# Side-chain changes in a nanobody modelled against a polyketide cyclase

The nanobody covers a surface of a Pseudomonadota polyketide cyclase where helices, strands and loops meet, mixing nonpolar side chains with acidic and basic ones. All structures and outcomes here come from computation, and no affinity has been measured.

Target sequence, possibly a single domain: MSVVIGASFDKVYGFLADPANLPLWASGLSRSHLESAGPGDDNTSHWWLEAPVGRVLVRYSRSNPFGVVDHWVVLPDGNEVYVPMRVCSLSGQGCSVVLSLIRQPWMSEEDYERDARWVREDLQRLQQLMAQGT

Starting nanobody sequence: QVQLVESGGGLVQPGGSLRLSCVDSRSINVGHRENWYRQAPGKERELVAALGPYAAKVYADSVKGRFTISRDNAKNTVYLQMRDLKPEDTAVYYCNLREDRDDDDDPWGQGTQVTVSS

Folding the sequences together gives this model.
Amino acid sequence: MSVVIGASFDKVYGFLADPANLPLWASGLSRSHLESAGPGDDNTSHWWLEAPVGRVLVRYSRSNPFGVVDHWVVLPDGNEVYVPMRVCSLSGQGCSVVLSLIRQPWMSEEDYERDARWVREDLQRLQQLMAQGT
Amino acid sequence: QVQLVESGGGLVQPGGSLRLSCVDSRSINVGHRENWYRQAPGKERELVAALGPYAAKVYADSVKGRFTISRDNAKNTVYLQMRDLKPEDTAVYYCNLREDRDDDDDPWGQGTQVTVSS
């Protein structure tokens, strides 16, 4: 899934690379400030996030030159869900934000379609937050 | 304004079953999480079940293995299937989407009463 954003790579990546901004566009994950979940590791920072299903752990990719904003959501049952996400510079002005929604083995088709609609709305919210004249 | 309507409550004997329904009359629940809460007389409202991203399901310890949350997207309905009901499950049950809004001005519905007694 992807969205084109009429804003610079630096603006969009700078916004997305800060895990504290996640609640501003990913409306279904948290309505409160993220809280540090310890030191993390070399490749990821670790955060507690308040979600409707309770407190979840989010591992977030550290700053990098490739536009990668991958994160991993550790659900309360211990299952880990990988969310690959990247900001891609476009020729001229603007960028494309790509998010892959990976269907998990326990998800029905109906569950996946619900999440896909949700992700689409979140990406549109991100586009509106970043772009001029929306 | 949110228009969630709970139904399916009633009087049931211990060990019985009920299925609660929550209908979103606005059909704007995309991007929201569906939660079931309950409130017994003189107690604070507590989370009973939540349905989140990646089909994650969370239950209060007191109802694990007995209650199941589910959703029918075609009917825009969230269900709470309750089995092996106990007197301590007696409460008014509410569904709510408040996690999408940081504002307390969204009203709770009237809920649906569940009474478990012999």
């Amino acid at each position: 899934m992807s969205v084109v954003i009429g804003a610079s790579f630096d603006k969009v990546y700078g916004f997305l690379a800060d895990p504290a901004n996640l609640p501003l566009w990913a409306s279904g994950l948290s309505r409160s400030h993220l809280e540090s979940a310890g030191p993390g590791d070399d490749n990821t920072s670790h955060w507690w996030l308040e979600a409707p299903v309770g407190r979840v752990l989010v591992r977030y990719s550290r700053s990098n030159p490739f536009g990668v904003v991958d994160h991993w959501v550790v659900l309360p049952d211990g299952n880990e869900v990988y969310v690959p996400m990247r900001v891609c510079s476009l020729s001229g002005q603007g960028c494309s934000v790509v998010l892959s929604l990976i269907r998990q083995p326990w998800m029905s088709e109906e569950d996946y379609e619900r999440d896909a609609r949700w992700v689409r709305e979140d990406l549109q919210r991100l586009q509106q937050l970043m772009a001029q004249g929306t | 304004q949110v228009q969630l309507v709970e139904s399916g409550g009633g009087l049931v004997q211990p060990g019985g079953s009920l299925r609660l329904s929550c209908v979103d009359s606005r059909s704007i629940n995309v991007g929201h999480r569906e939660n079931w809460y309950r409130q017994a007389p003189g107690k604070e409202r507590e989370l009973v079940a939540a349905l989140g991203p990646y089909a994650a399901k969370v239950y209060a310890d007191s109802v694990k293995g007995r209650f199941t949350i589910s959703r029918d997207n075609a009917k825009n309905t969230v269900y709470l299937q309750m089995r092996d009901l106990k007197p301590e499950d007696t409460a008014v049950y509410y569904c709510n989407l408040r996690e999408d809004r940081d504002d307390d001005d969204d009203p709770w519905g009237q809920g649906t009463q569940v009474t478990v007694s012999s």

Numbering runs sequentially along each chain, without an antibody scheme. Target residues are identified as such, and all others belong to the binder. Each mutant is made from, and compared with, the best design so far, called the parent.

Mutant 1. Phenylalanine in place of Tyr54 and glycine in place of Ala55, both in CDR2, accompany tryptophan in place of Arg98 in CDR3. Tyr54 lies against target Val73, Leu75 and Val81, Ala55 rests on target Asp111, and Arg98 has no stable partner. With these changes, the binder is predicted to outperform the parent, and replaces it. Phe54 adds target Val83 and keeps the backbone hydrogen bonds to target Trp106 and Asp115. Gly55 makes little contact, while Trp98 reaches target Ala51 and Pro52. Removing a hydroxyl from greasy surroundings and adding a ring beside proline could both help, but their effects cannot be separated.

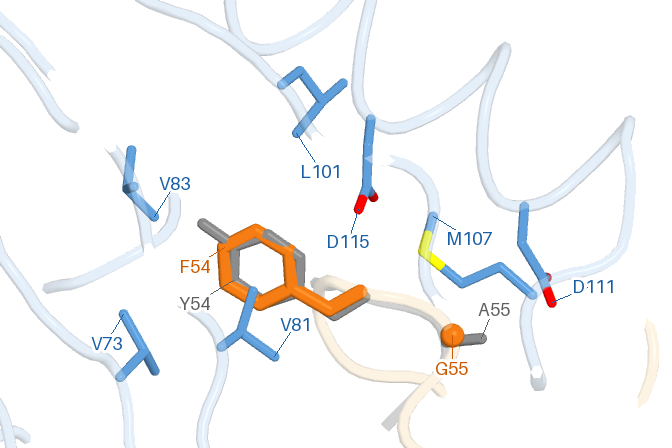
Phenylalanine in place of Tyr54 and glycine in place of Ala55, near target Val73, Val81, Val83 and Asp111, with old side chains gray, new ones orange and target residues blue. Throughout, dashed lines are the polar contacts of just the one model drawn; the text counts only contacts that most of the models share.

Mutant 2. Tyrosine is put in place of His32 in CDR1, and serine in place of Pro53 in CDR2. His32 lies on target Trp118, and Pro53 only grazes target Leu29 and Asp115. In prediction, this form performs on a par with the parent, which is retained. Tyr32 makes a backbone hydrogen bond to target Arg114, while Ser53 and Arg33 now meet target Trp118. The contacts appear to be redistributed without net benefit.

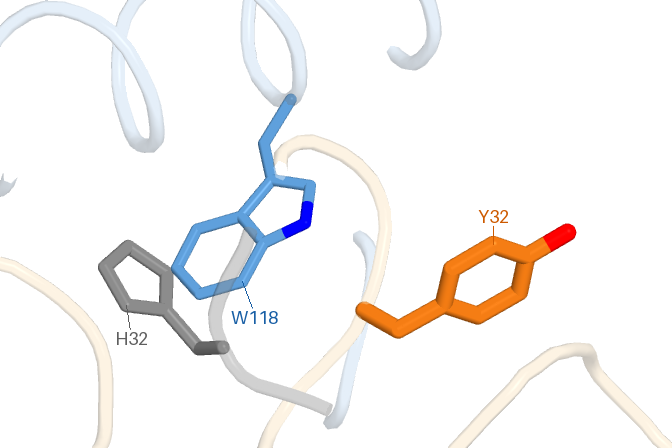
Tyrosine in place of His32 beside target Trp118, with the old binder overlaid on the new pose.

Mutant 3. This mutant has tyrosine in place of Asn35 in CDR1 and valine in place of Ala56 in CDR2. Asn35 brushes target Pro52, and Ala56 sits on target Leu75. The pair moves predicted binding essentially nowhere, so the parent stays. Tyr35 settles against target Pro52 and Val56 keeps target Leu75, but Phe54 loses that leucine. The added bulk may simply exchange one nonpolar contact for another.

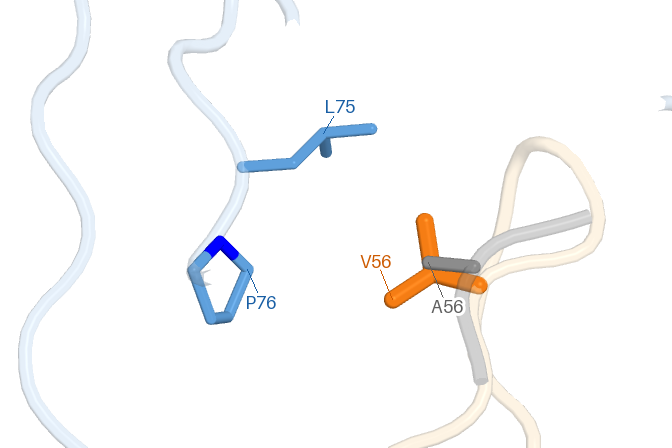
Valine in place of Ala56, with target Leu75 and Pro76.

Mutant 4. Glutamine is introduced in place of both Arg33 in CDR1 and Glu99 in CDR3. Arg33 has only a glancing contact with target Ser27, and Glu99 has no lasting one. The computed consequence for complex formation is a gain, and the mutant becomes the parent. Neither glutamine makes much contact. Elsewhere, Asn29 and Asp100 form backbone hydrogen bonds with target Arg117 and Arg31, respectively, and framework Arg71 forms a salt bridge with target Asp111. The benefit may be indirect, with the loops settling differently once the two charges are gone.

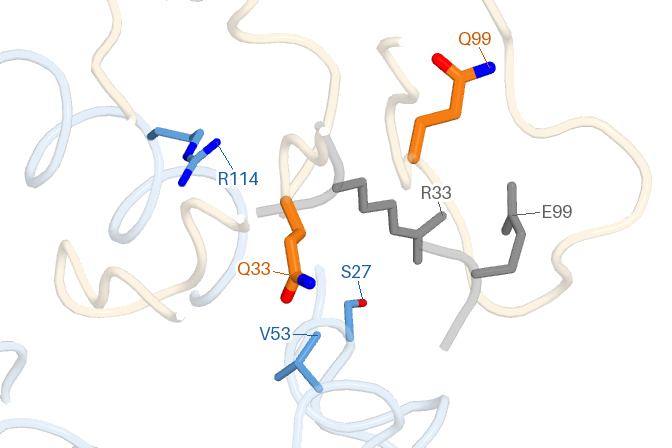
Glutamine in place of Arg33 and of Glu99, with target Ser27, Val53 and Arg114.

Mutant 5. The changes are glutamine in place of Val58 in CDR2 and valine in place of Gln99. Val58 rests on target Val53, while Gln99 skims target Arg31 and Trp118. With both in place, the binder outperforms the parent in prediction and is carried forward. Gln58 spans target Val53 and Pro76, and framework Leu47 gains target Pro52. Val99 remains as peripheral as its predecessor. The longer reach of glutamine is a plausible explanation, although valine could also influence the shape of CDR3.

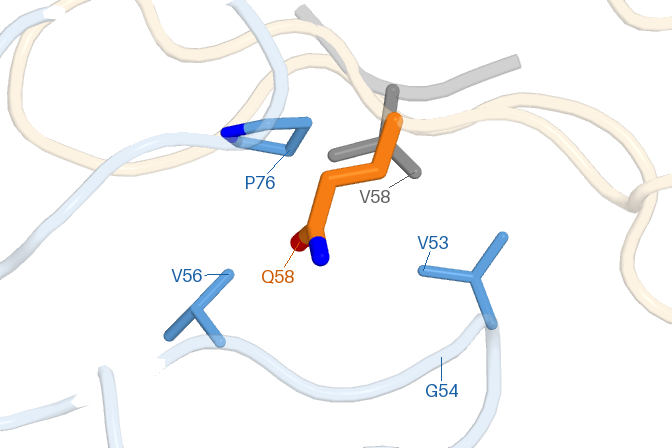
Glutamine in place of Val58, with target Val53, Gly54, Val56 and Pro76.

Mutant 6. The only change is proline in place of Val99, a residue in marginal contact with target Arg31 and Trp118. This form is predicted to perform far worse than the parent and is set aside. Pro99 lies against target Arg31, and some contacts appear elsewhere, but Asn29, Leu47 and Arg101 lose their packing on target Arg114, Pro52 and Leu24, respectively. Since glutamate, glutamine and valine are all accommodated here, the likely cause is proline's constrained backbone, which also lacks an amide hydrogen.

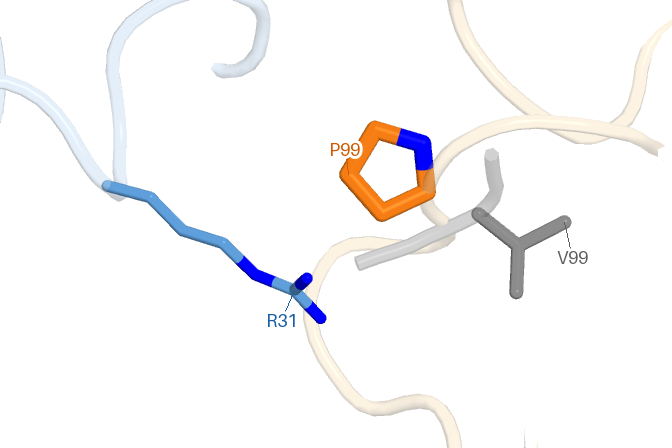
Proline in place of Val99 beside target Arg31, with the old binder overlaid on the new pose.

Mutant 7. Phenylalanine in place of Asn29 in CDR1 is combined with threonine in place of Asp100 in CDR3. Asn29 lies against target Arg114 and makes a backbone hydrogen bond to target Arg117, while Asp100 makes one to target Arg31. Together the changes push predicted binding downward, and neither is kept. Thr100 preserves its bond, but Phe29 finds no stable partner. A large ring may fit poorly where asparagine meets the arginines, though the loss of negative charge at position 100 could also contribute.

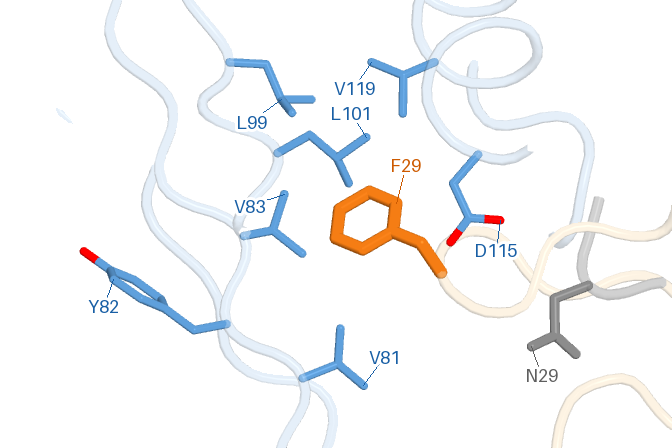
Phenylalanine in place of Asn29, with target Val81, Tyr82, Val83 and Asp115, and the old binder overlaid on the new pose.

Mutant 8. Tyrosine is tested in place of Gly55, which scarcely reaches target Asp111. The modelled consequence for complex formation is a gain, making this the new parent. Tyr55 lies against target Trp106 and Asp111, neighbouring Phe54 adds target Leu101 and Met107, and framework Asn73 hydrogen-bonds to target Asp111. His32 loses target Gly28, and Gly52 loses its backbone bond to target Arg114. The improvement belongs to this single change, probably because the ring fills space that glycine leaves empty and helps seat Phe54.

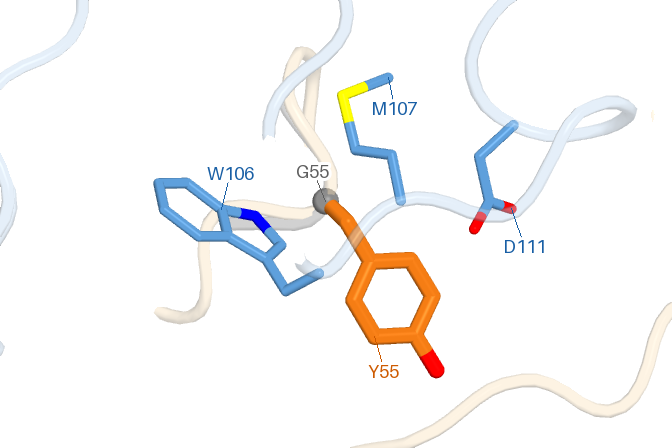
Tyrosine in place of Gly55, with target Trp106, Met107 and Asp111.

Mutant 9. Arginine in place of Phe54 is paired with proline in place of Asp102 in CDR3. Phe54 sits among target Val81, Val83, Leu101 and Met107, with backbone hydrogen bonds to target Trp106 and Asp115. Asp102 makes a backbone hydrogen bond to target Arg31. With these changes, the binder is predicted to underperform the parent by a wide margin and is dropped. Arg54 loses target Val83, Met107 and the bond to Trp106, Pro102 has no stable contact, and Tyr55 leaves target Asp111. Either a charge in the nonpolar pocket or a stiffened CDR3 could be responsible.

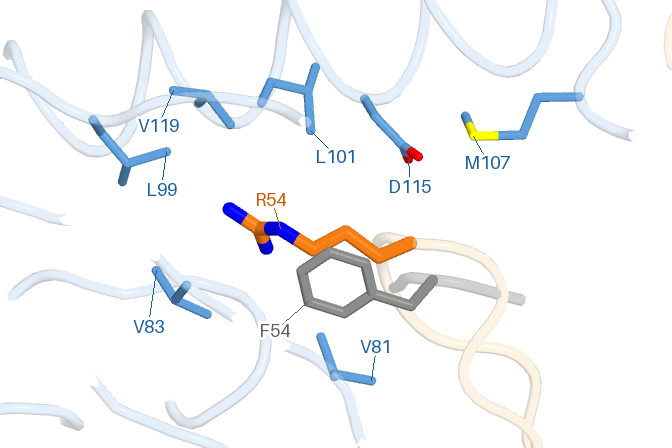
Arginine in place of Phe54, with target Val81, Val83, Leu101, Met107 and Asp115.

Mutant 10. Here valine stands in place of Asp102, the residue that shares a backbone hydrogen bond with target Arg31. Against the target, this form is computed to perform far worse than the parent, which remains. Val102 only grazes the arginine, and Phe54 loses target Val83, Leu101 and Met107. An acidic side chain near target Arg31 may help hold the whole binder in position, which would explain why a CDR3 change is felt in CDR2.

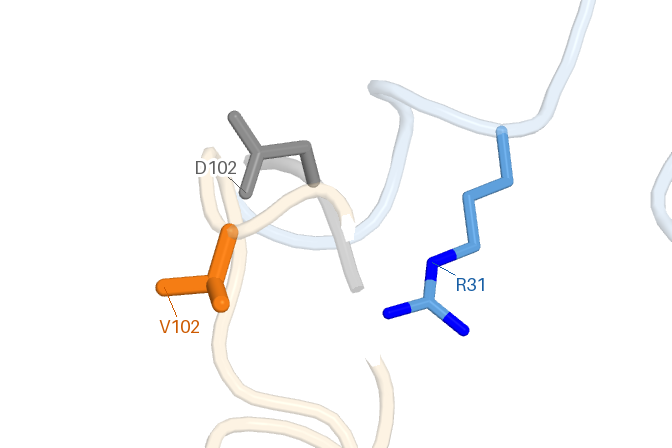
Valine in place of Asp102, with target Arg31.

Mutant 11. Histidine in place of Gly31 in CDR1 joins glutamate in place of Phe54 and glutamine in place of Asp103 in CDR3. Gly31 makes backbone hydrogen bonds to target Arg114 and Trp118, Phe54 occupies the nonpolar pocket, and Asp103 brushes target Arg31. The combination pushes predicted binding sharply downward and is discarded. His31 still bonds to both partners, and Gln103 rests on target Arg31, though Asp102 loses its bond there. Glu54 keeps its backbone bonds but packs only against target Val81 and lies near the like charge of target Asp115. Lost packing and repulsion make glutamate the likeliest cause, although it is not tested alone.

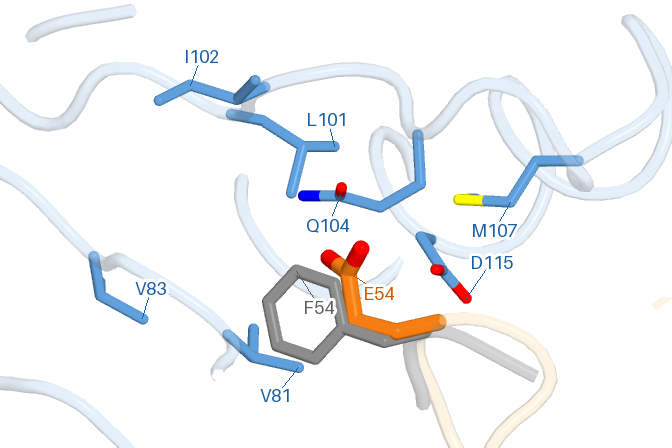
Glutamate in place of Phe54, with target Val81, Val83, Leu101, Met107 and Asp115.

Mutant 12. This mutant carries leucine in place of Gly31 and threonine in place of Asp102. Both original residues make backbone hydrogen bonds, Gly31 to target Arg114 and Trp118, and Asp102 to target Arg31. The predicted consequence for complex formation is a loss, and the parent stands. Leu31 gives up its bonds and lies against target Ser27, while Phe54 loses target Val83. Thr102 keeps its bond but lacks aspartate's charge. Leucine may displace CDR1, and the missing charge may add to the cost.

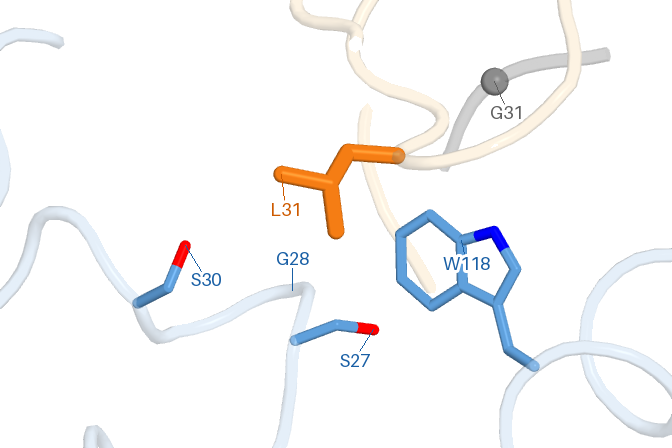
Leucine in place of Gly31, with target Ser27, Gly28, Ser30 and Trp118.

Mutant 13. Valine goes in place of Asp103, which lies at the fringe of target Arg31. With this change, the binder matches the parent in prediction and does not replace it. Val103 leans on the arginine, and His32 gains target Gly28. Asp102 loses its backbone bond without evident penalty, so that bond alone is unlikely to explain mutant 10. The charge at position 103 seems dispensable.

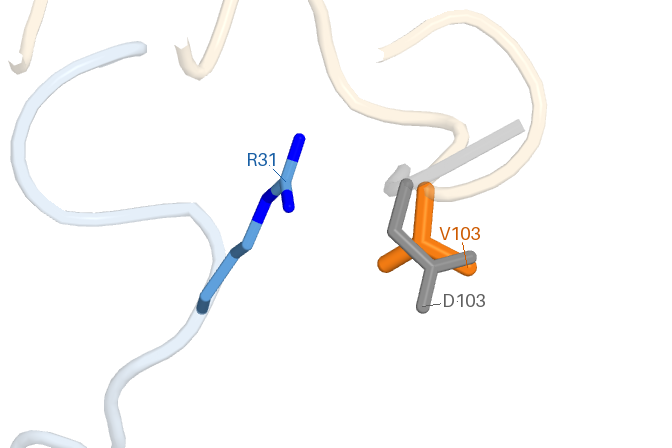
Valine in place of Asp103, with target Arg31.

Mutant 14. Lysine in place of Tyr59 in CDR2 accompanies arginine in place of Asp106 in CDR3. Tyr59 makes slight contact with target Val53, and Asp106 forms a salt bridge with target Arg31. This form is expected to perform far worse than the parent and is not pursued. Neither new residue holds a target contact, and the backbone bonds from Gly31 to target Trp118 and from Phe54 to target Trp106 disappear. Reversing the charge opposite target Arg31 is the most plausible cause, though a contribution from Lys59 cannot be excluded.

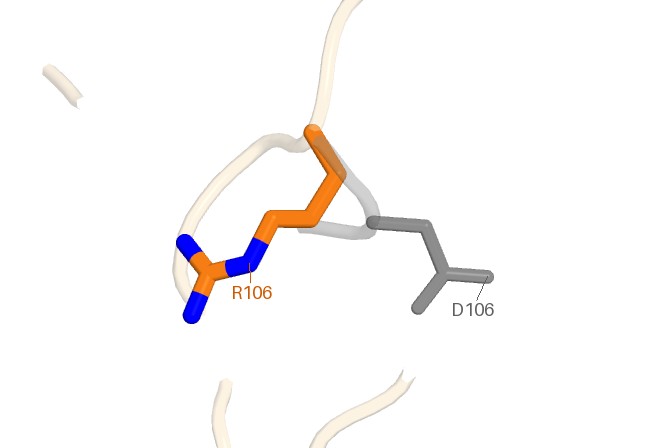
Arginine in place of Asp106, with the old binder overlaid on the new pose and no target residue near enough to draw.

Mutant 15. Tyrosine in place of His32 is combined with phenylalanine in place of Arg101 in CDR3. His32 lies against target Ser27 and Trp118. Arg101 hydrogen-bonds to the backbone of target Pro23 and Leu24, and packs against target Leu24, Ser30 and the like-charged Arg125. The changes leave predicted binding about where it was, and the parent is kept. Tyr32 adds hydrogen bonds to target Ser30 and Arg31, while Phe101 spreads over target Leu24 through Ser27, still touching target Ser30 and Arg125. Wider contact and relief of repulsion may merely offset the loss of arginine's hydrogen bonds.

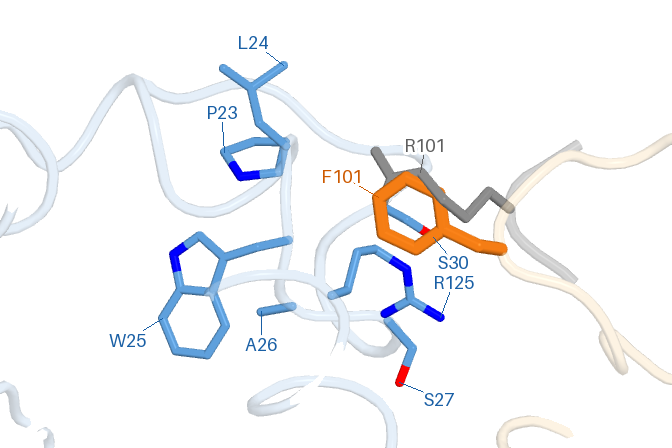
Phenylalanine in place of Arg101, with target Pro23, Leu24, Trp25, Ser30 and Arg125.

The best design overall is mutant 8, which carries Gln33, Phe54, Tyr55, Gln58, Trp98 and Val99. It is predicted to bind far better than the starting nanobody, and its interface is modelled with confidence.

Final nanobody sequence: QVQLVESGGGLVQPGGSLRLSCVDSRSINVGHQENWYRQAPGKERELVAALGPFYAKQYADSVKGRFTISRDNAKNTVYLQMRDLKPEDTAVYYCNLWVDRDDDDDPWGQGTQVTVSS

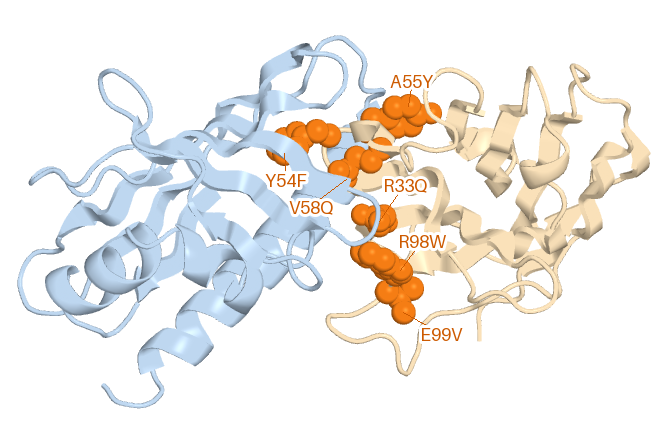
The final complex, with the target pale blue, the binder pale orange and the side chains that differ from the start as orange spheres.

Against this target, the predictions favor an aromatic pair in CDR2: phenylalanine at position 54 among target Val81, Val83, Leu101 and Met107, and tyrosine at 55 against target Trp106 and Asp111. They also favor acidic CDR3 residues at 102 and 106 facing target Arg31. With less certainty, since these changes come in groups, they favor Trp98 on target Pro52, Gln58 across target Val53 and Pro76, and uncharged residues at 33 and 99. Asn29, Gly31 and Glu34 meet target Arg114 and are best retained, the last forming a salt bridge. Positions 32, 56, 101 and 103 tolerate the substitutions tried, without predicted benefit.

The predictions most clearly disfavor proline at 99 and valine at 102. Charge at 54, a basic residue at 106 and bulk at 29 or 31 also appear best avoided, although each is seen only alongside other changes.